Side chain changes in a nanobody against an actinomycete cyclase

The target is a cyclase from Actinomycetes, possibly just one domain of it, and the binder is a 115-residue nanobody (VHH).

Target sequence: MFALQIEHAVKDFDMWKAVFDRDPADRAGSGVVAYRIGRPVEDEKYIVVELDFERRDQAEAFLAKLRSSVWDSPDVAPALAGSPQTRVIELVR

Starting nanobody: QLQLVESGGGLVQAGGSMRLSCAASRNVIFDMMGWHRQAPGKQRELVAKILGSSTDYADSVKGRFTISRDNTKNTVYLQMNSLKVEDTAVYYCAAASWLDGGEYWGQGTQVTVSS

Predicted structure:
Amino acid sequence: MFALQIEHAVKDFDMWKAVFDRDPADRAGSGVVAYRIGRPVEDEKYIVVELDFERRDQAEAFLAKLRSSVWDSPDVAPALAGSPQTRVIELVR
Amino acid sequence: QLQLVESGGGLVQAGGSMRLSCAASRNVIFDMMGWHRQAPGKQRELVAKILGSSTDYADSVKGRFTISRDNTKNTVYLQMNSLKVEDTAVYYCAAASWLDGGEYWGQGTQVTVSS
């Protein structure tokens, strides 16, 4: 099992969550088998998302889709003073 | 940052058709895009919204208006058919960003339907 971790600031959590829940990036079709959404208890305008995949290549392909479609766009609006922090991890139990 | 610029408004006779365009300054494929309108003395109201292939319309425009998008041009359209005098308003393009949940608005374009 592998996970893609994503975290960054947002301008409005409820609006972000409403769009995320509609799944425009097609998590289900990209191999996401489960996910979690969190935010720091002290910061309602910051999201922490973890997306689970069976294979590493699925996680990396989804990350590449997000980068090419949004995050690496020349006109990407800064959600904070930097790019989203992302990590692909292997889940060990 | 997301900038939105509307075009295509103007004067049209009742029963006529008009297409509005909204050019985005970046790829908006994952964003919820919509058209709102505000008639003089009235509150701004949602007209249509699109996210992916899912669309939704105000009851007052169902069957007459169609929202669509061309992701290769970062552009969203509103096709308005069978126009009525009560459709006269300033039409605004709006976006709810998938990236940060921010709400972004264009400057608006006037649509005037004459009898």
């Amino acid at each position: 099992m592998f996970a893609l971790q994503i975290e960054h600031a947002v301008k409005d959590f409820d609006m972000w969550k409403a769009v995320f829940d509609r799944d425009p990036a097609d998590r289900a079709g990209s191999g996401v088998v489960a996910y979690r959404i969190g935010r720091p208890v002290e910061d309602e305008k910051y999201i922490v998302v973890e997306l689970d995949f069976e294979r590493r290549d699925q996680a990396e392909a989804f990350l590449a889709k997000l980068r090419s479609s949004v995050w690496d766009s020349p006109d990407v609006a800064p959600a904070l003073a930097g790019s989203p922090q992302t990590r692909v991890i292997e889940l060990v139990r | 940052q997301l900038q939105l610029v509307e075009s295509g408004g103007g004067l049209v006779q009742a029963g006529g058709s008009m297409r509005l365009s909204c050019a985005a300054s970046r790829n908006v494929i994952f964003d919820m895009m919509g058209w709102h309108r505000q008639a003089p003395g009235k509150q701004r109201e949602l007209v249509a919204k699109i996210l992916g292939s899912s669309t939704d319309y105000a009851d007052s425009v169902k069957g007459r208006f169609t929202i669509s998008r061309d992701n290769t041009k970062n552009t969203v359209y509103l096709q308005m058919n069978s126009l009525k005098v009560e459709d006269t308003a300033v039409y605004y393009c709006a976006a709810a960003s998938w990236l940060d949940g921010g709400e972004y608005w264009g400057q608006g374009t006037q649509v005037t339907v004459s009898s």

The site on the target combines hydrophobic helix residues (M15, W16, V19, L66, V70, W71) with nearby loop and strand residues, and it includes the positively charged K11 and R22. The starting nanobody meets it with all three CDR loops, setting its CDR3 residue W98 among the hydrophobic side chains. Numbering is sequential along each chain and follows no antibody scheme.

All structures and effects described here come from computation, and none has been measured in an experiment. Each design changes the incumbent, meaning the best nanobody so far, and is compared with it.

1. D100S comes out far behind in the prediction. In the starting design, D100 in CDR3 rests against target K11, and its backbone hydrogen bonds to the backbone of target K11 and D12. With serine, the model finds no reliable placement for the nanobody. Serine has the same backbone atoms, so the aspartate side chain presumably matters, perhaps by shaping the loop or complementing the lysine's charge.

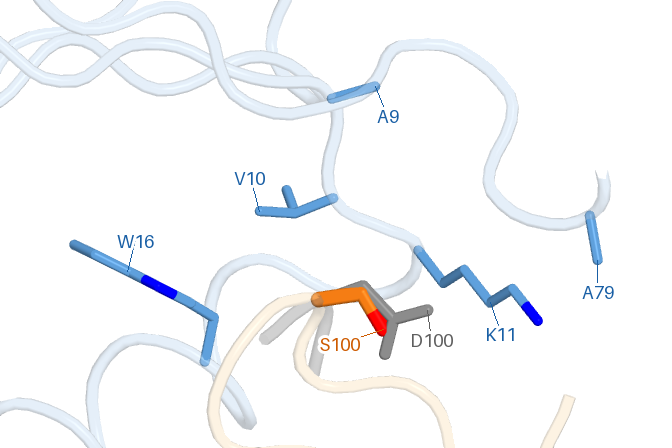
D100S, with the old side chain in gray, the new one in orange, and target residues including V10, K11 and W16 in blue. In every panel, a dashed line is a polar contact in that particular model; the text counts only contacts that most of the models share.

2. L51H with Y104K is predicted to weaken binding severely. L51 in CDR2 lies against target R22 and P24, while Y104 in CDR3 hydrogen bonds to target K11. No dependable complex emerges for the variant. Histidine is more polar than leucine, and the new lysine could repel target K11, but the two effects cannot be separated.

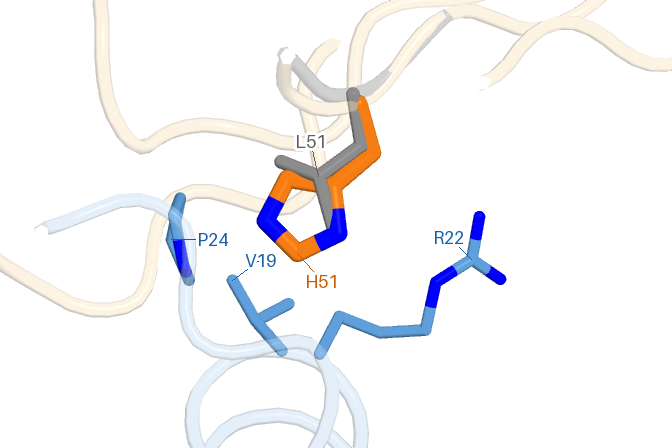
L51H laid onto the earlier design's pose, beside target V19, R22 and P24.

3. F30Q with Y104D is much less likely to bind, by the model. F30 in CDR1 covers target P24, A25, S69 and V70, a mostly nonpolar patch that glutamine probably suits poorly. Aspartate at 104 has a suitable charge for target K11 but much less reach than tyrosine. Both explanations are tentative, since the variant cannot be placed with confidence.

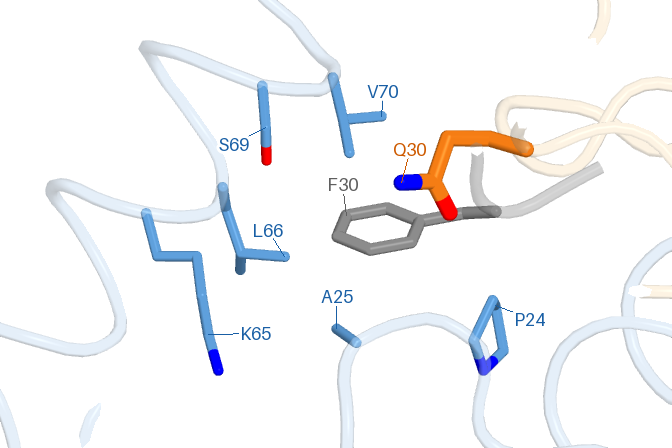
F30Q among target P24, A25, S69 and V70.

4. A96L with L99F comes out ahead in the prediction. Both positions are in CDR3. Alanine at 96 touches only target M15, whereas leucine also reaches V19. Phenylalanine at 99 keeps the leucine's contacts with target V70 and W71 and adds H8, L80 and P84. The larger side chains appear to cover hydrophobic surface that was going unused, although neither can take the credit alone. This design becomes the incumbent.

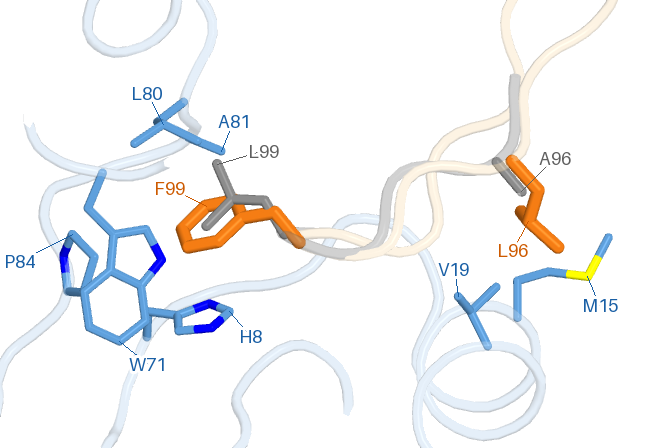
L99F and A96L with target H8, M15, V19, W71, L80 and P84.

5. F30L, S54D and D100T together are expected to hurt badly. Leucine at 30 holds on to target P24, A25 and S69 but loses V70. Threonine at 100 keeps the backbone bond to target K11, while losing the bond to D12 and the packing against V10 and K11. In CDR2, position 54 goes from grazing target R22 to forming a salt bridge with it. The losses at 30 and 100 seem to outweigh that bridge.

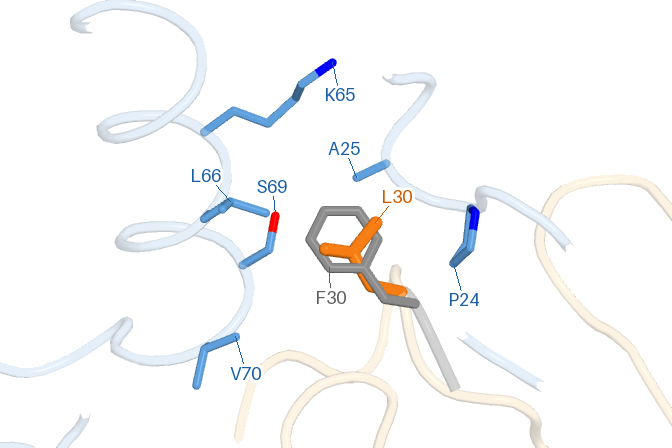
F30L next to target P24, A25, S69 and V70.

6. L51R, S54L and S97G are predicted to destabilize the complex greatly. In the incumbent, L51 sits against target R22 and P24, S54 brushes target R22, and S97 in CDR3 brushes target V19. The variant has no trustworthy bound structure. An arginine facing target R22 could be repelled, and glycine could loosen CDR3, but no single cause is isolated.

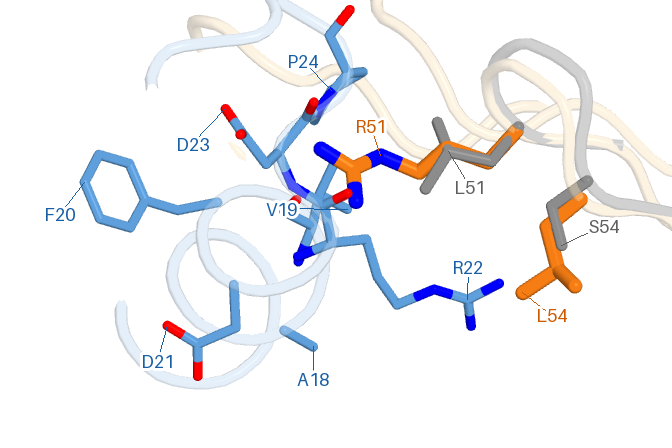
L51R and S54L laid onto the earlier design's pose, near target V19, R22, D23 and P24.

7. F30I with D100T falls far behind in the prediction. These changes remove the ring that covers the patch around target P24 and V70, along with the aspartate beside target V10, K11 and D12. The model settles on no clear arrangement. Both replacements branch close to the backbone, which may suit these loops poorly.

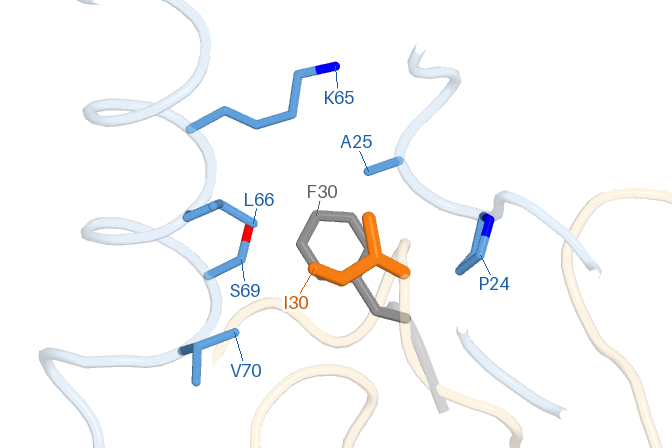
F30I with target P24, A25, L66, S69 and V70.

8. D100S, now on the incumbent carrying L96 and F99, is predicted to weaken binding sharply. D100 here lies against target V10 and K11 and pairs its backbone with target K11 and D12, while serine again leaves the placement uncertain. The extra hydrophobic contact elsewhere in CDR3 apparently cannot make up for the aspartate.

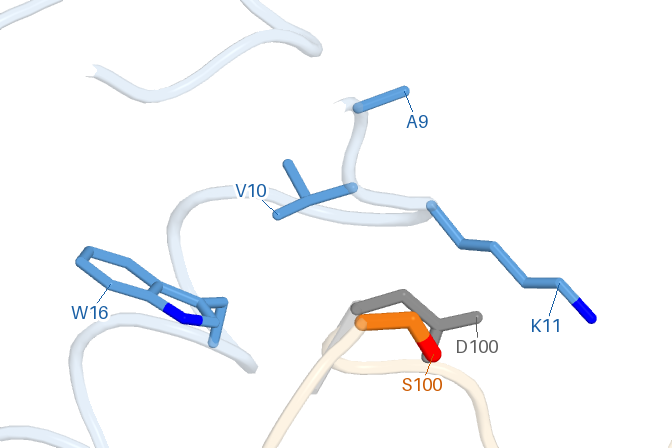
D100S beside target A9, V10, K11 and W16.

9. S54D alone is predicted to strengthen binding. Serine makes only glancing contact with target R22, whereas aspartate forms a salt bridge with it, and this pairing of opposite charges is the likely source of the gain. The result also points to F30L, D100T or both as the trouble in design 5. D54 joins L96 and F99 in the incumbent.

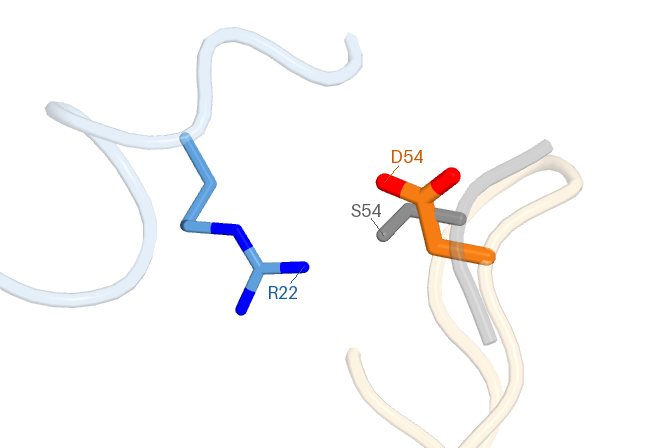
S54D and target R22.

10. R26M, K49E and L51V make the nanobody more likely to bind, by the model. In CDR1, methionine at 26 lies against target V76, as arginine did. K49 in CDR2, which sat near the like charge of target R22 in the starting design, has no consistent contact in the incumbent. Glutamate there forms a salt bridge with that arginine. Valine at 51 keeps the contacts with target R22 and P24. Binder D56 also gains a salt bridge to target R22, and binder M32 settles against it. The charge reversal is the most plausible driver, though it is not tested alone. All three changes carry forward.

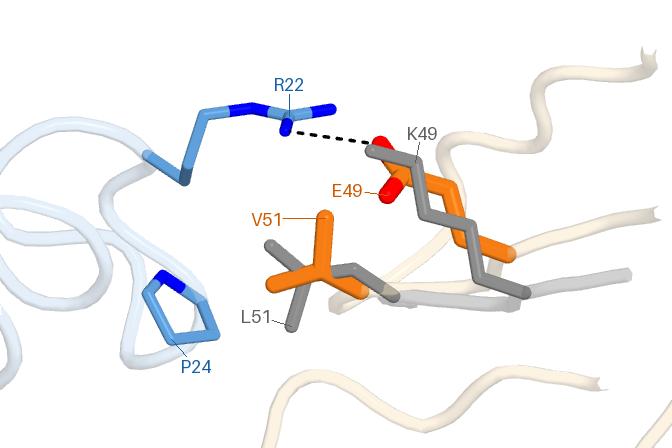
L51V and K49E with target R22 and P24.

11. G101Y is expected to hurt a great deal. G101 in CDR3 just skims target D12, M15 and W16, and the tyrosine variant yields no convincing complex. There may be no room for a ring here, or the loop may need a backbone shape that glycine adopts easily. Light contact does not mean that a position is free to change.

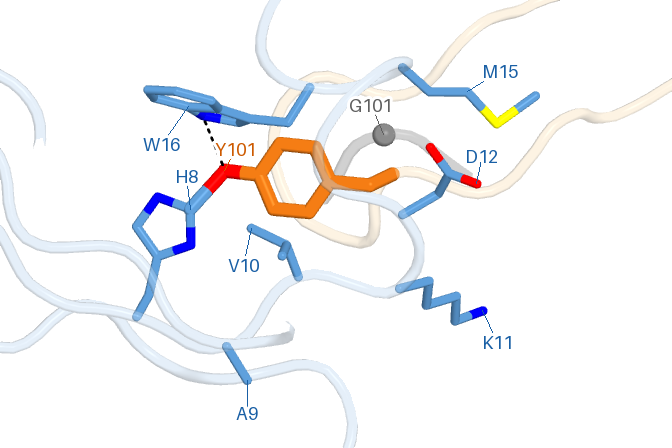
G101Y near target K11, D12, M15 and W16.

12. I29L, V51P and D100F come out far behind in the prediction. In CDR1, position 29 trades a faint contact with target S69 for packing against K65. Proline at 51 still touches target P24 but meets R22 through a backbone hydrogen bond in place of packing. Phenylalanine at 100 leaves target V10, K11 and D12 for W71 and V76. The whole nanobody shifts: its L2 and M26 reach target V70 and its N27 bonds to the backbone of target K65, while its F30 loses target P24 and S69 and its L96 loses target M15. The new contacts seem a poor exchange for the original fit.

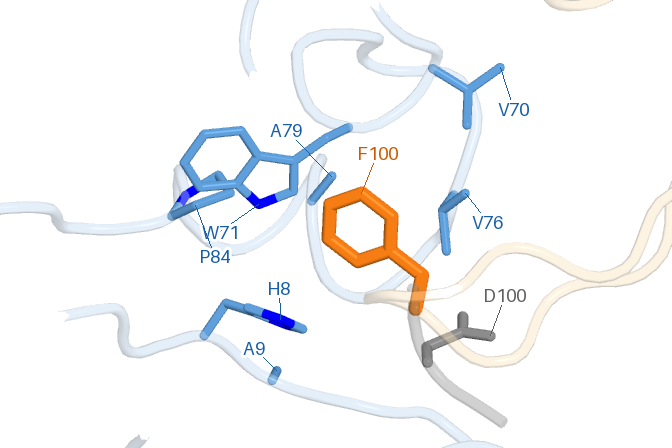
D100F with target H8, V70, W71 and V76.

13. N27D, F30L and G102Y are predicted to destabilize the complex severely. In the incumbent, N27 in CDR1 hydrogen bonds to the backbone of target S69, F30 covers the adjoining patch, and G102 in CDR3 lightly meets target K11. The variant's position is unresolved. Aspartate lacks asparagine's hydrogen bond donor, leucine offers less surface than phenylalanine, and tyrosine may crowd the loop, so any of them could contribute.

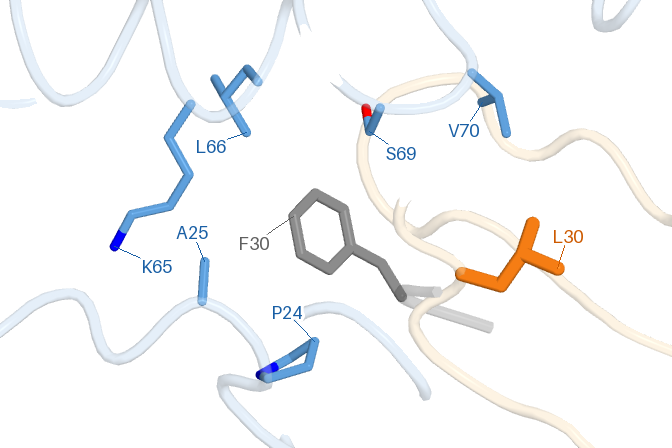
F30L among target P24, A25, K65, S69 and V70.

14. I29E with G52E is less likely to bind, by the model. Both positions go from marginal to definite contact: E29 hydrogen bonds to target S69, and E52 in CDR2 rests on target P24. However, binder D56 loses its salt bridge to target R22. Another acid in an already acidic CDR2 may disturb the arrangement around that arginine.

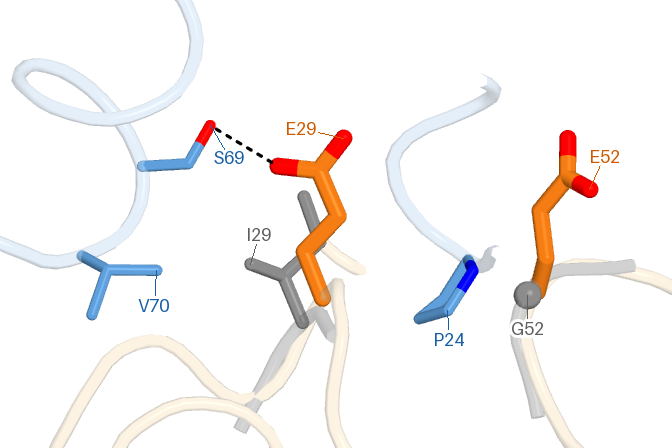
I29E and G52E with target P24, S69 and V70.

15. L96M comes out about level in the prediction. Methionine touches target M15 and V19 just as leucine does, and binder M32 picks up a contact with target V19. Either hydrophobic side chain seems able to cover this spot. The incumbent keeps L96.

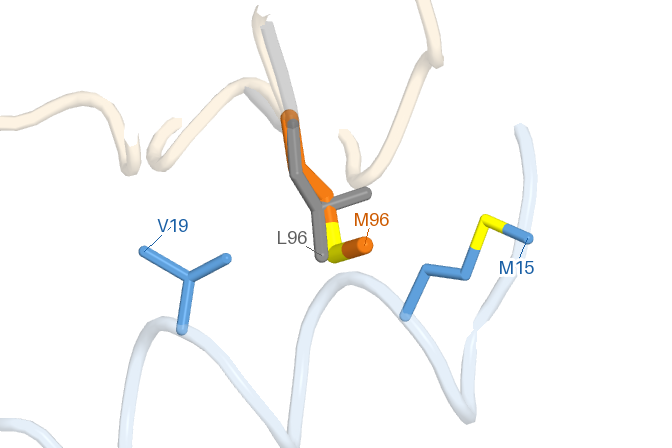
L96M against target M15 and V19.

16. F99L with Y104R is predicted to weaken binding. In this incumbent, F99 contacts target H8, W71, L80 and P84. Leucine keeps H8 and W71 and touches V70, but no longer reaches L80 or P84. Arginine at 104 replaces the hydrogen bond to target K11 with a positive charge close to that lysine. Binder M32 gains contact with target V19, while binder D56 loses its bridge to target R22. Reduced packing and charge repulsion are both plausible causes.

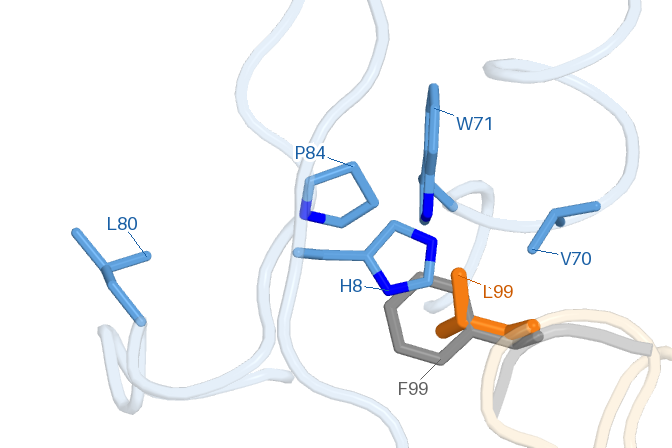
F99L with target H8, V70, W71, L80 and P84.

17. G52F, W98I and G101L leave the nanobody far less likely to bind, by the model. W98 spans target V19, P24, L66, V70 and W71 and makes a backbone hydrogen bond with W16. G52 only grazes target P24, as G101 does target D12, M15 and W16. No reliable complex is found for the variant. Isoleucine probably cannot fill the tryptophan's space, though bulk at 101 is also suspect, given design 11.

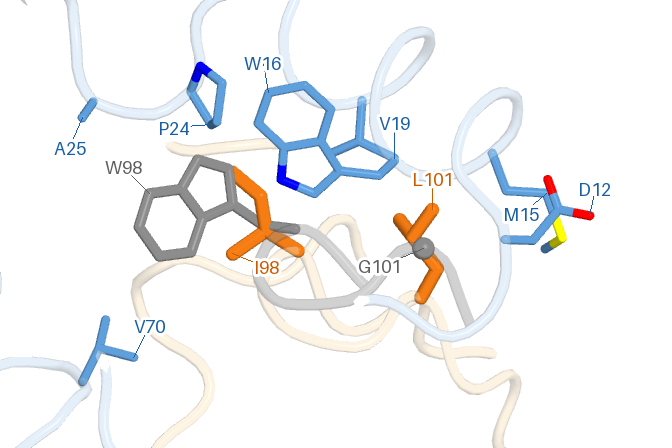
W98I and G101L with target D12, M15, W16, V19, P24 and V70.

18. M26I with D100W is expected to hurt. Position 26 moves from target V76 to D75. Tryptophan at 100 keeps the backbone bond to target K11, loses the one to D12, and lies against V76 and L80 in place of V10 and K11. Binder G101 takes over the backbone pairing with target D12, and binder E103 meets target M15. That compensation may be why the setback is smaller than in the other designs that replace D100. The incumbent stays.

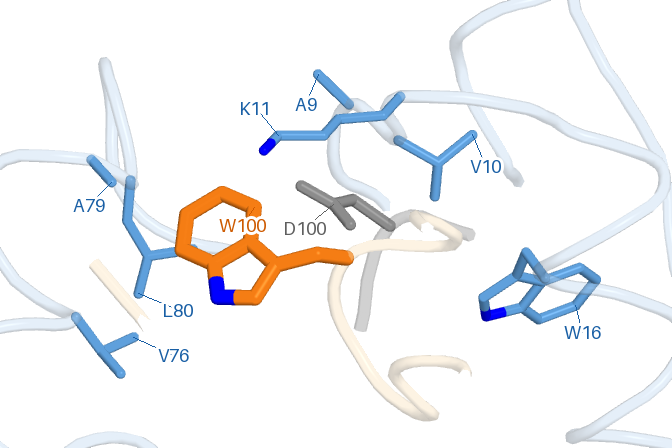
D100W with target V10, K11, V76 and L80.

The best nanobody overall is design 10, which carries R26M, K49E, L51V, S54D, A96L and L99F. It comes out far ahead of the start in the prediction, and its interface is modelled with confidence.

Final sequence: QLQLVESGGGLVQAGGSMRLSCAASMNVIFDMMGWHRQAPGKQRELVAEIVGSDTDYADSVKGRFTISRDNTKNTVYLQMNSLKVEDTAVYYCAALSWFDGGEYWGQGTQVTVSS

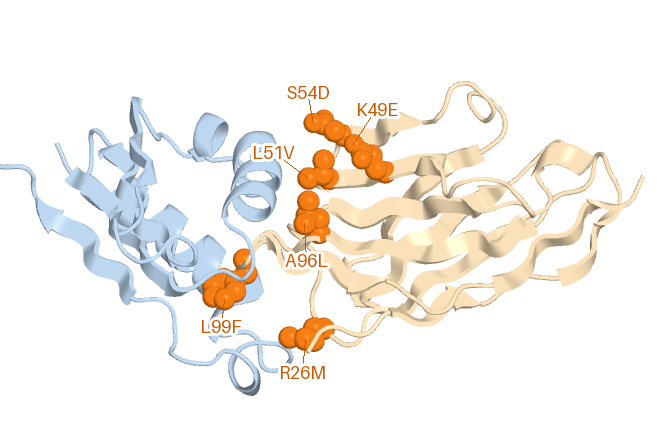
The whole final complex, with the target in pale blue, the binder in pale orange, and the side chains that differ from the start as orange spheres.

Against this target, the predictions favor a hydrophobic core in CDR3. That means tryptophan at 98 across the middle of the site, phenylalanine at 99 reaching target H8, W71, L80 and P84, and leucine or methionine at 96 over target M15 and V19. In CDR1, the favored designs keep F30 on the patch around target P24 and V70, and N27 bonded to the backbone of target S69. The case for binder N27, F30 and W98 rests on their contacts and on combined changes, since none is altered alone.

Around target R22, the predictions favor acidic side chains at binder positions 49, 54 and 56, supported by M32 and by valine or leucine at 51. At target K11 and D12, they favor aspartate at 100 with its backbone pairing intact, glycine at 101, and tyrosine at 104 as a hydrogen bond partner.

The clearest things to avoid are replacing binder D100 and putting a bulky side chain at 101. With less certainty, the predictions also argue against positive charges facing target K11 or R22, smaller side chains in place of the rings at 30, 98 and 99, and adding glutamates at 29 and 52 together.